Researcher: The target is a STAS/SEC14 domain-containing protein from Aquabacterium sp., and what we have may be only one domain of it.
Target sequence: MPYTMAFDQEGSYLTVIHTGLVTLDELERGRIEATQRLQDANCLRMMVNLLGKQQELSAFDLYRFNVGNAAALPPLLRVAVLHRPEHRREADYMAELAQRSGINLNVFTQHDLAIEWLLSGQRLSDLPLA
The binder is a nanobody of 120 residues.
Starting design: QVQLQESGGGLVQPGGSLRLSCAASGSISRLDILGWYRQDPGKGRELVALIANGFPPAYAGSVKGRFTISRDNAKNTVYLEMSSLKPEDTAVYYCNAIVFGRGGYVDDFWGQGTQVTVSS

This is the structural model for those sequences.
């Protein structure tokens, strides 16, 4: 089940949508594409929409994915993760791992709250090359 | 371009202890995750433990409290201290190193494996 991704109409953030049986390999491939698109657009905001994901990932897969995020994602990237309420254990662990590695990531079950938080962060005018 | 060499396997009685070592060599810029897997004949590899700098180690539930993973960054070596060994721990143990590259690419490296046998 592949992911899809697109910027919002104003180009303020990238949304990545995962559906179905999401594997670690799918997540790692999505990171490569998302990183390239964020870099090309000079964008530091991303929404990861996991509402369509059928099963929680294992703790080991989350650990590996988070270490990879810490190594590979842009340092100033702001990430909102939208998850199903029944996947709270996965989301809480993902947030814990992100906090330990300094990744600016928060988890949400409501789309409006995720967007509000995502847009309240770093402005483009604050970038070093502005 | 990374080579991994395991050592420390062998035959041990139930309740015994072993220490596995895995030394990394070759073209090493950094090793982001070091880990141990194990495999019974005819089955897939089962993850046993992972360690990355800045994170607490992660363990499979079946080994938590009995096995300890650690790493020595100066020697590029990972260890697995195994205690209270059970016959169910009998397997070939593989060392794994993961390197994250530019743009999120992932390289995996594997050792040849070392046999651990727990038998009375």
């Amino acid at each position: 089940m592949p992911y899809t991704m697109a910027f919002d109409q104003e180009g303020s953030y990238l949304t990545v949508i995962h559906t179905g049986l999401v594997t670690l390999d799918e997540l790692e491939r999505g990171r490569i594409e998302a990183t390239q698109r964020l870099q090309d657009a000079n964008c530091l905001r991303m929404m990861v929409n996991l509402l369509g994901k059928q099963q929680e990932l294992s703790a080991f897969d989350l650990y590996r994915f988070n270490v990879g995020n810490a190594a590979a994602l842009p340092p100033l990237l702001r990430v909102a993760v939208l998850h199903r309420p029944e996947h709270r254990r996965e989301a809480d662990y993902m947030a814990e791992l992100a906090q330990r590695s300094g990744i600016n990531l928060n988890v949400f079950t409501q789309h409006d709250l995720a967007i509000e938080w995502l847009l309240s962060g770093q402005r483009l005018s604050d970038l070093p090359l502005a | 371009q990374v080579q991994l060499q395991e050592s420390g396997g062998g035959l041990v009685q139930p309740g015994g202890s072993l220490r596995l070592s895995c030394a990394a060599s070759g073209s090493i810029s950094r090793l982001d995750i070091l880990g141990w897997y194990r495999q019974d004949p005819g089955k897939g590899r089962e993850l046993v433990a992972l360690i990355a700098n800045g994170f607490p180690p992660a363990y499979a539930g079946s080994v938590k409290g009995r096995f300890t993973i650690s790493r020595d960054n100066a020697k590029n070596t990972v260890y697995l201290e195994m205690s209270s060994l059970k016959p169910e721990d009998t397997a070939v143990y593989y060392c794994n190193a993961i390197v994250f590259g530019r743009g999120g690419y992932v390289d995996d490296f594997w050792g040849q494996g070392t046999q651990v046998t727990v038998s009375s």
Where on the target does it sit?

Modeller: On a surface built from helices. The target offers greasy and aromatic side chains there, F60, Y63, V67 and A71 among them, with arginines R64 and R100 alongside. All three CDRs of the binder take part, and D108 in CDR3 forms a salt bridge with R64. The structures here are computed, and every shift in binding is likewise a prediction, not a measurement. Binder numbers simply count along the chain, not by an antibody scheme.

Researcher: Start with CDR3. What does G104L do?

Modeller: G104 sits lightly against the target's E28, R31, I32 and A72. The swap is predicted to be strongly deleterious, so the best design so far is still the starting one. The model finds no dependable placement for this variant, so its new contacts can't be read. Probably there is little room for a bulky side chain where glycine had none.

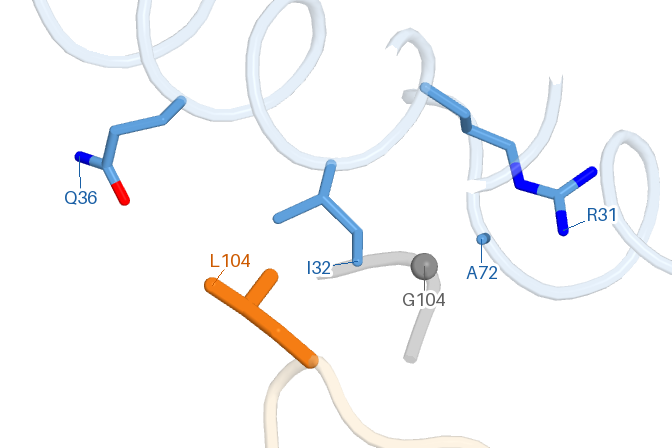
G104L, with the old side chain in gray, the new one in orange and the target's R31, I32, Q36 and A72 in blue; the variant is laid onto the earlier pose. In every panel, a dashed line is a polar contact in that particular model; only those that persist from model to model count as bonds in the text.

Researcher: And D32P, in CDR1?

Modeller: D32 makes only a marginal contact with the target's V67. Even so, predicted binding is weaker with proline, and the swap is not kept. The modelled pose is too uncertain to show what replaces the old contact. Proline removes a negative charge and stiffens the backbone, and the second effect may disturb the loop.

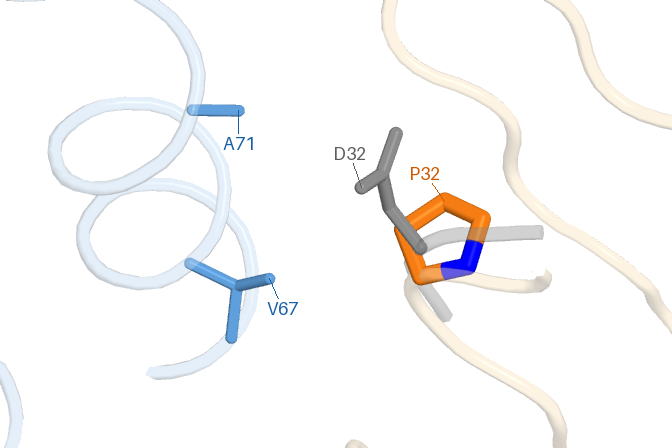
D32P beside the target's V67 and A71.

Researcher: Now F100L in CDR3. Both side chains are greasy, so does it matter?

Modeller: F100 lies against V67, G68 and A71 of the target. Swapping it for leucine is expected to reduce affinity, and F100 stays. The variant has no reliable modelled pose. Leucine is greasy but lacks the flat aromatic ring, which may be what this patch favors.

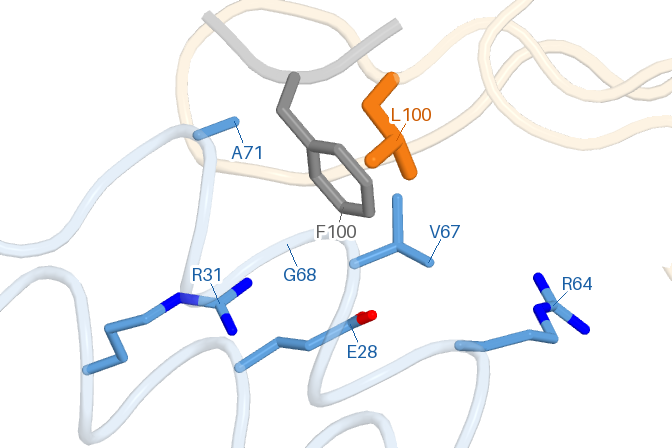
F100L near the target's E28, R31, R64, V67, G68 and A71.

Researcher: What about G101L, one position along?

Modeller: G101 has no lasting contact with the target. The swap is predicted to be neutral, and the best design so far is unchanged. L101 finds no lasting contact either, which fits the result: a greasy side chain that meets nothing on the target has little to offer.

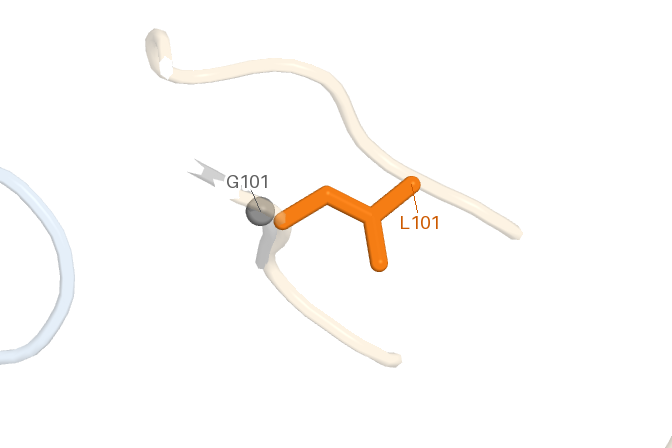
G101L in CDR3, where no target residue is close enough to be drawn.

Researcher: Then I98P, also in CDR3?

Modeller: I98 rests against the target's R64. With proline, computed binding goes down sharply, so I98 remains. No trustworthy pose emerges, and whether P98 could still reach R64 is unclear. Proline's rigid ring restricts the backbone, which probably suits this part of the loop badly.

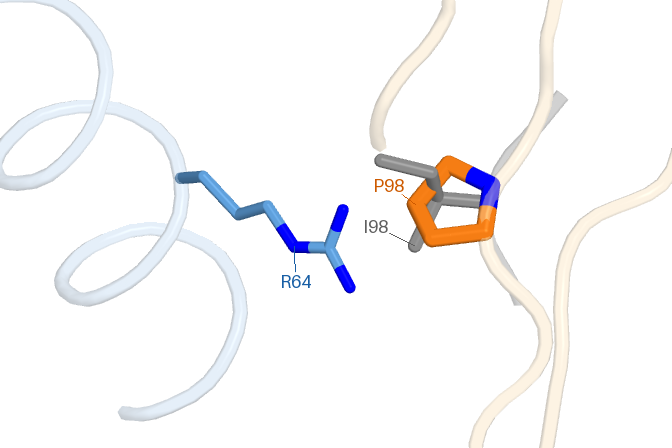
I98P, laid onto the earlier pose, with the target's R64.

Researcher: In CDR2, what happens with Y59T?

Modeller: Y59 just grazes the target's F60. Predicted affinity decreases with threonine, and the swap is dropped. The model is unsure how this variant docks. Threonine is smaller and has no aromatic ring, so a likely loss is the ring's bulk near F60.

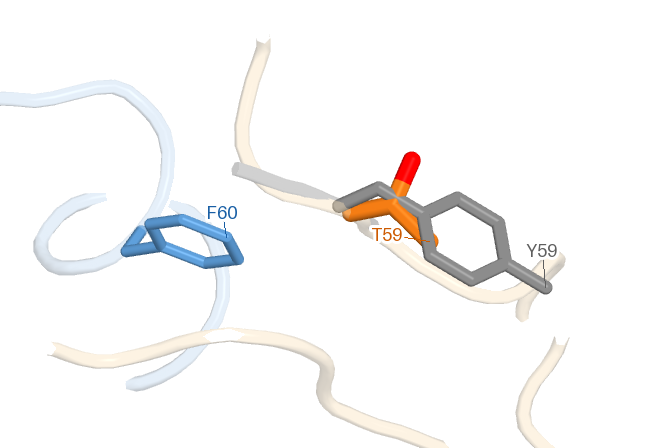
Y59T beside the target's F60.

Researcher: Back to CDR1 for I33P. What did I33 do?

Modeller: It packs against R64 and V67 of the target. The proline variant is expected to reduce affinity by a wide margin, and I33 is retained. Its placement on the target is unresolved. Proline is fairly greasy too, so the likelier problem is the constraint it puts on the backbone.

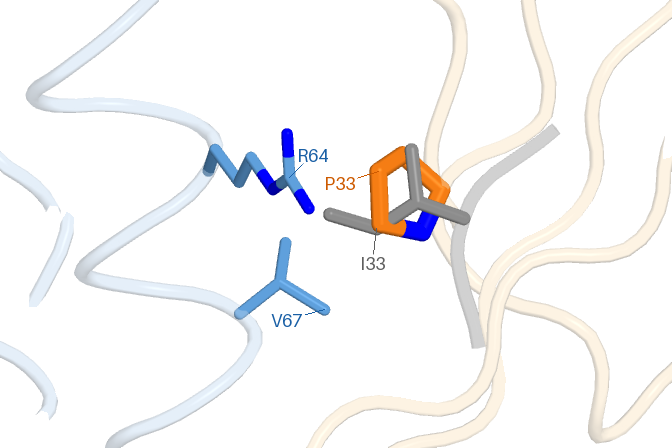
I33P near the target's R64 and V67.

Researcher: Try F100 again, this time as F100I. Does a branched side chain do the job?

Modeller: The phenylalanine still covers V67, G68 and A71 on the target. Isoleucine is predicted to be deleterious here, so F100 stays once more. Again the model commits to no clear pose. Leucine and isoleucine are both greasy and both fall short, which points to the aromatic ring rather than greasiness alone.

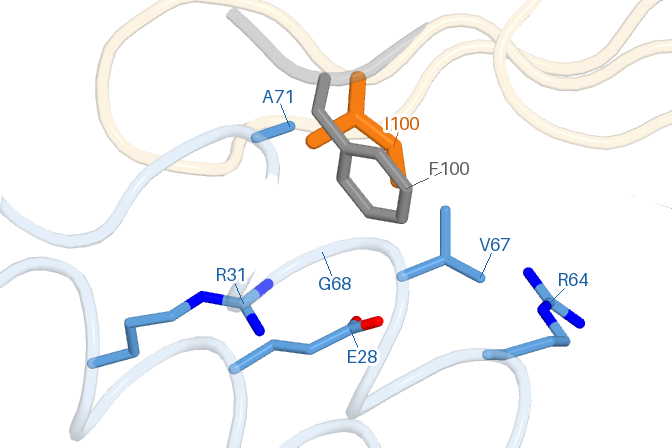
F100I near the target's E28, R31, R64, V67, G68 and A71.

Researcher: How about A58H in CDR2?

Modeller: A58 is a small residue packed against the target's F60 and Y63. With histidine, predicted binding is weaker, and the best design so far keeps its alanine. The variant's pose can't be relied on. Histidine is both larger and more polar than alanine; its polarity may be a poor match for these aromatic neighbors.

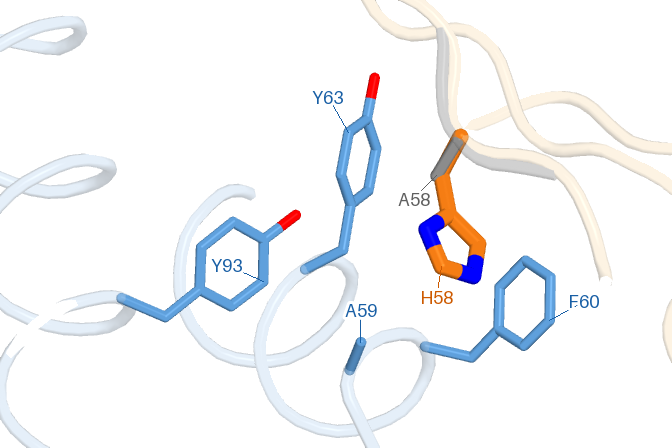
A58H, laid onto the earlier pose, with the target's A59, F60, Y63 and Y93.

Researcher: And Y59F, which removes only the hydroxyl?

Modeller: The tyrosine's touch on the target's F60 is light. This swap is predicted to be neutral, and Y59 is left in place. F59 keeps the same light touch. Set beside the threonine variant, this suggests that the ring matters here and the hydroxyl hardly does.

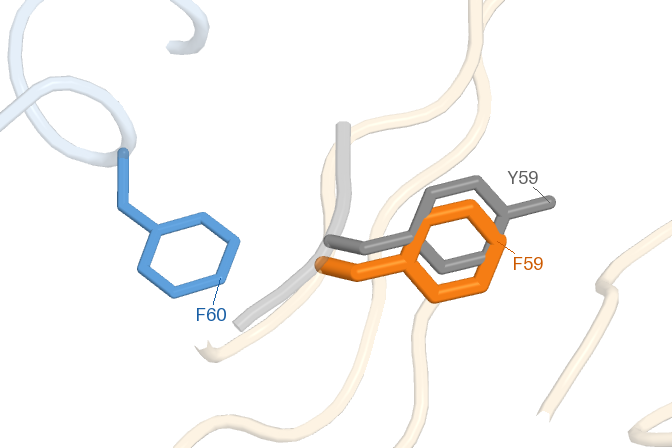
Y59F beside the target's F60.

Researcher: L50R puts a charge into CDR2. What was L50 touching?

Modeller: F60 and Y63 on the target, a greasy contact. Computed binding drops steeply with arginine, and L50 is kept. The model gives no firm pose. The simplest explanation is that a positive charge is a poor replacement for a greasy side chain against two aromatic residues.

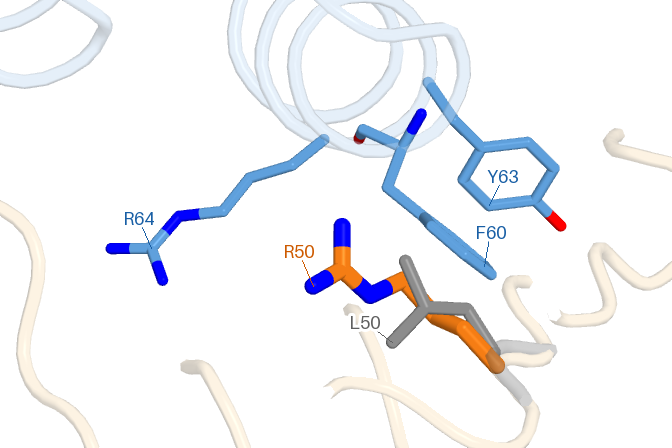
L50R, laid onto the earlier pose, with the target's F60, Y63 and R64.

Researcher: Next is A52F. Could a larger side chain cover more of the target?

Modeller: A52 packs against Y63 and V67, and its backbone makes a hydrogen bond to Y63. The phenylalanine variant is predicted to be strongly deleterious, so alanine stays. How it would sit is left undetermined. Phenylalanine is much bulkier than alanine, and there is probably no space for it this close to the target.

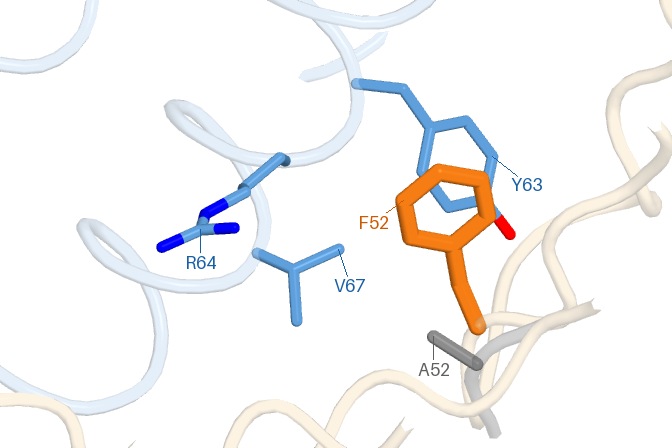
A52F, laid onto the earlier pose, with the target's Y63, R64 and V67.

Researcher: Position 58 again, now A58V?

Modeller: As before, the alanine packs against the target's F60 and Y63. This swap is expected to enhance affinity, and the variant becomes the best design so far. V58 keeps both contacts, while F100 now also reaches R64. Valine adds greasy surface without histidine's polarity, a plausible reason for the gain.

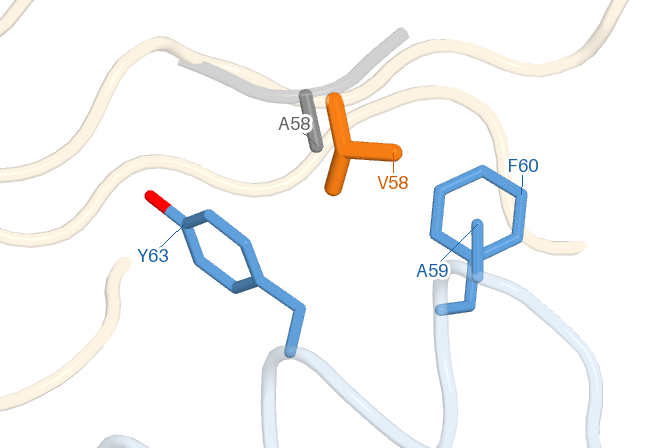
A58V beside the target's A59, F60 and Y63.

Researcher: With V58 in place, what does I98V do?

Modeller: I98 leans on the target's R64, as it did at the start. Predicted binding is stronger with valine, and this variant, carrying both V58 and V98, is now the best design so far. V98 still packs against R64, though F100 loses its newer contact there. Valine is slightly smaller and just as greasy, but the contacts alone don't explain the improvement.

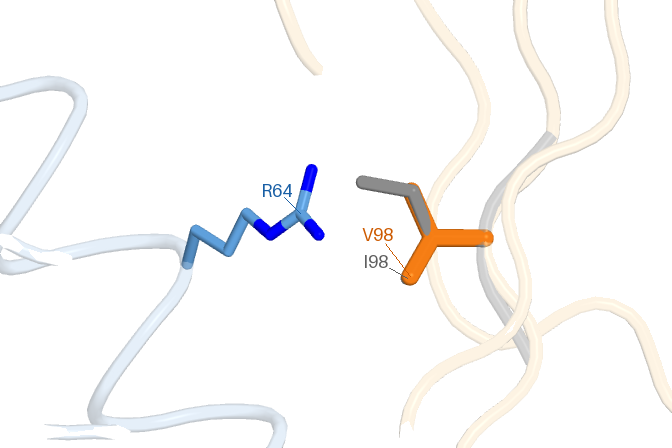
I98V beside the target's R64.

Researcher: On that design, F55L in CDR2. What does F55 reach?

Modeller: A good deal of the target: Y63, V67, L97, R100 and S101. Predicted affinity increases markedly with leucine, and L55 joins V58 and V98 in the best design so far. L55 keeps Y63, L97 and R100 but gives up V67 and S101. Fewer contacts with a better outcome is not something the contact list accounts for; perhaps the smaller greasy side chain simply fits better.

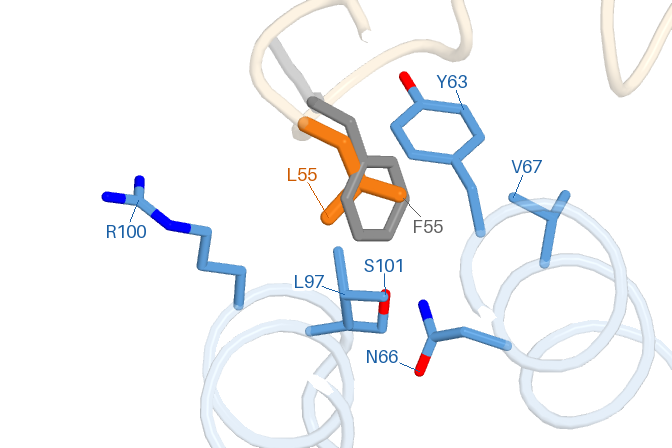
F55L near the target's Y63, N66, V67, L97, R100 and S101.

Researcher: Does F100N, a polar choice, work in this improved design?

Modeller: F100 is again against V67, G68 and A71 of the target. The swap is predicted to be deleterious and is not carried forward. N100 holds on to G68 only. Elsewhere, Y37 gains a hydrogen bond to R64 and L50 packs against R64, while A52 loses V67 and V98 loses R64. Asparagine is polar and has no ring, so it probably makes a poor substitute on this greasy patch.

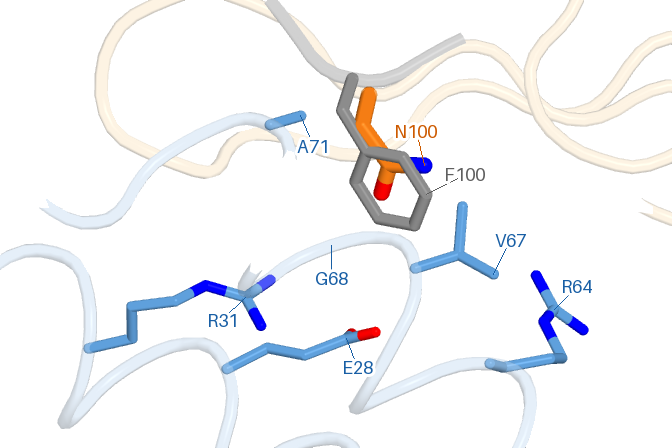
F100N near the target's E28, R31, R64, V67, G68 and A71.

Researcher: G103F adds a ring in CDR3. Does that help?

Modeller: G103 makes slight contact with the target's I32. Computed binding stays about level, and G103 is kept. F103 brushes I32, Q39 and A72, all of them lightly. An aromatic side chain probably adds little unless it packs firmly against something.

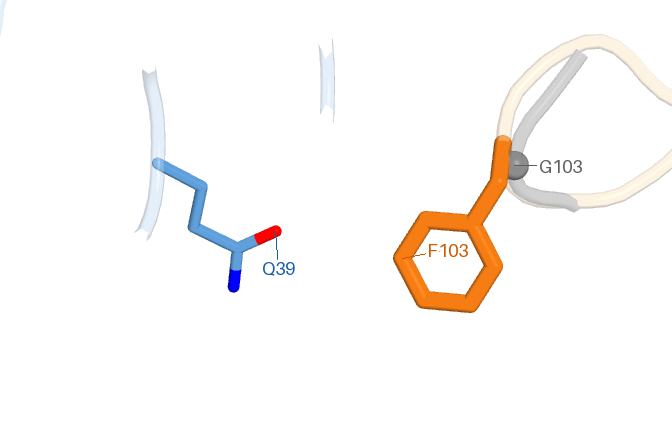
G103F beside the target's Q39.

Researcher: And A52I, a greasy side chain smaller than phenylalanine?

Modeller: A52 still has its backbone hydrogen bond to Y63 and its packing against Y63 and V67. Isoleucine is expected to reduce affinity severely, so A52 stays. No pose can be assigned with confidence. Both larger greasy side chains fail here in the predictions, which suggests that size is the problem.

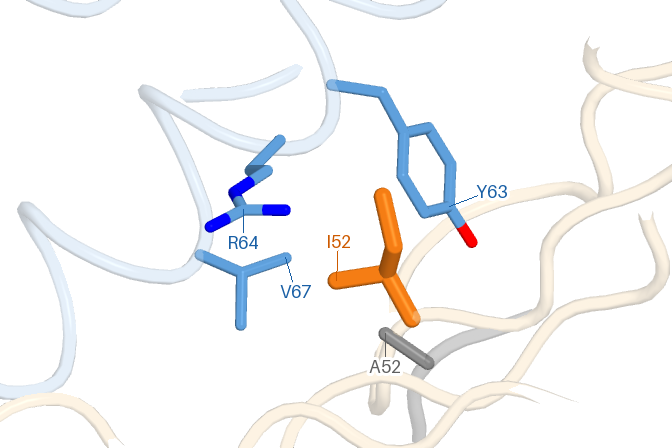
A52I, laid onto the earlier pose, with the target's Y63, R64 and V67.

Researcher: So which design ends up best?

Modeller: The one carrying A58V/I98V/F55L. Its predicted binding is much stronger than the starting design's, and its modelled interface is confident. Whether it binds in reality is unknown.
Final design: QVQLQESGGGLVQPGGSLRLSCAASGSISRLDILGWYRQDPGKGRELVALIANGLPPVYAGSVKGRFTISRDNAKNTVYLEMSSLKPEDTAVYYCNAVVFGRGGYVDDFWGQGTQVTVSS

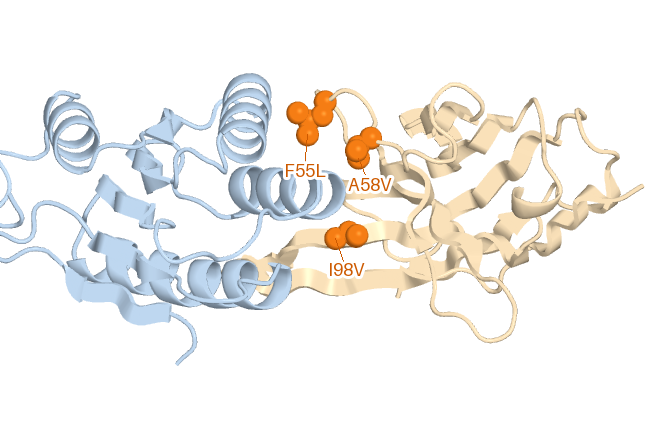
The whole final complex, with the target in pale blue, the binder in pale orange and the side chains that differ from the start as orange spheres.

Researcher: What does this target want from a binder, then?

Modeller: The predictions favor a greasy surface of well-judged size. In CDR2, the binder's L50 and V58 cover the target's F60 and Y63. Position 50 does badly with a positive charge, and position 58 prefers valine to alanine or histidine. Position 55 favors leucine over phenylalanine against Y63, L97 and R100. A52 should stay small, since both bulkier swaps are predicted to cost a lot.

In CDR3, position 100 calls for phenylalanine against V67, G68 and A71; leucine, isoleucine and asparagine all do worse. Position 98 suits a branched greasy side chain beside R64, with valine ahead of isoleucine. Y59 needs its ring more than its hydroxyl.

Proline is best avoided at 32, 33 and 98, and leucine at 104. Filling G101 or G103 brings no predicted gain. The D108 salt bridge with R64 and the backbone hydrogen bond from P56 to Y63 persist in the final model, but no swap tests either, so keeping them is sensible rather than proven.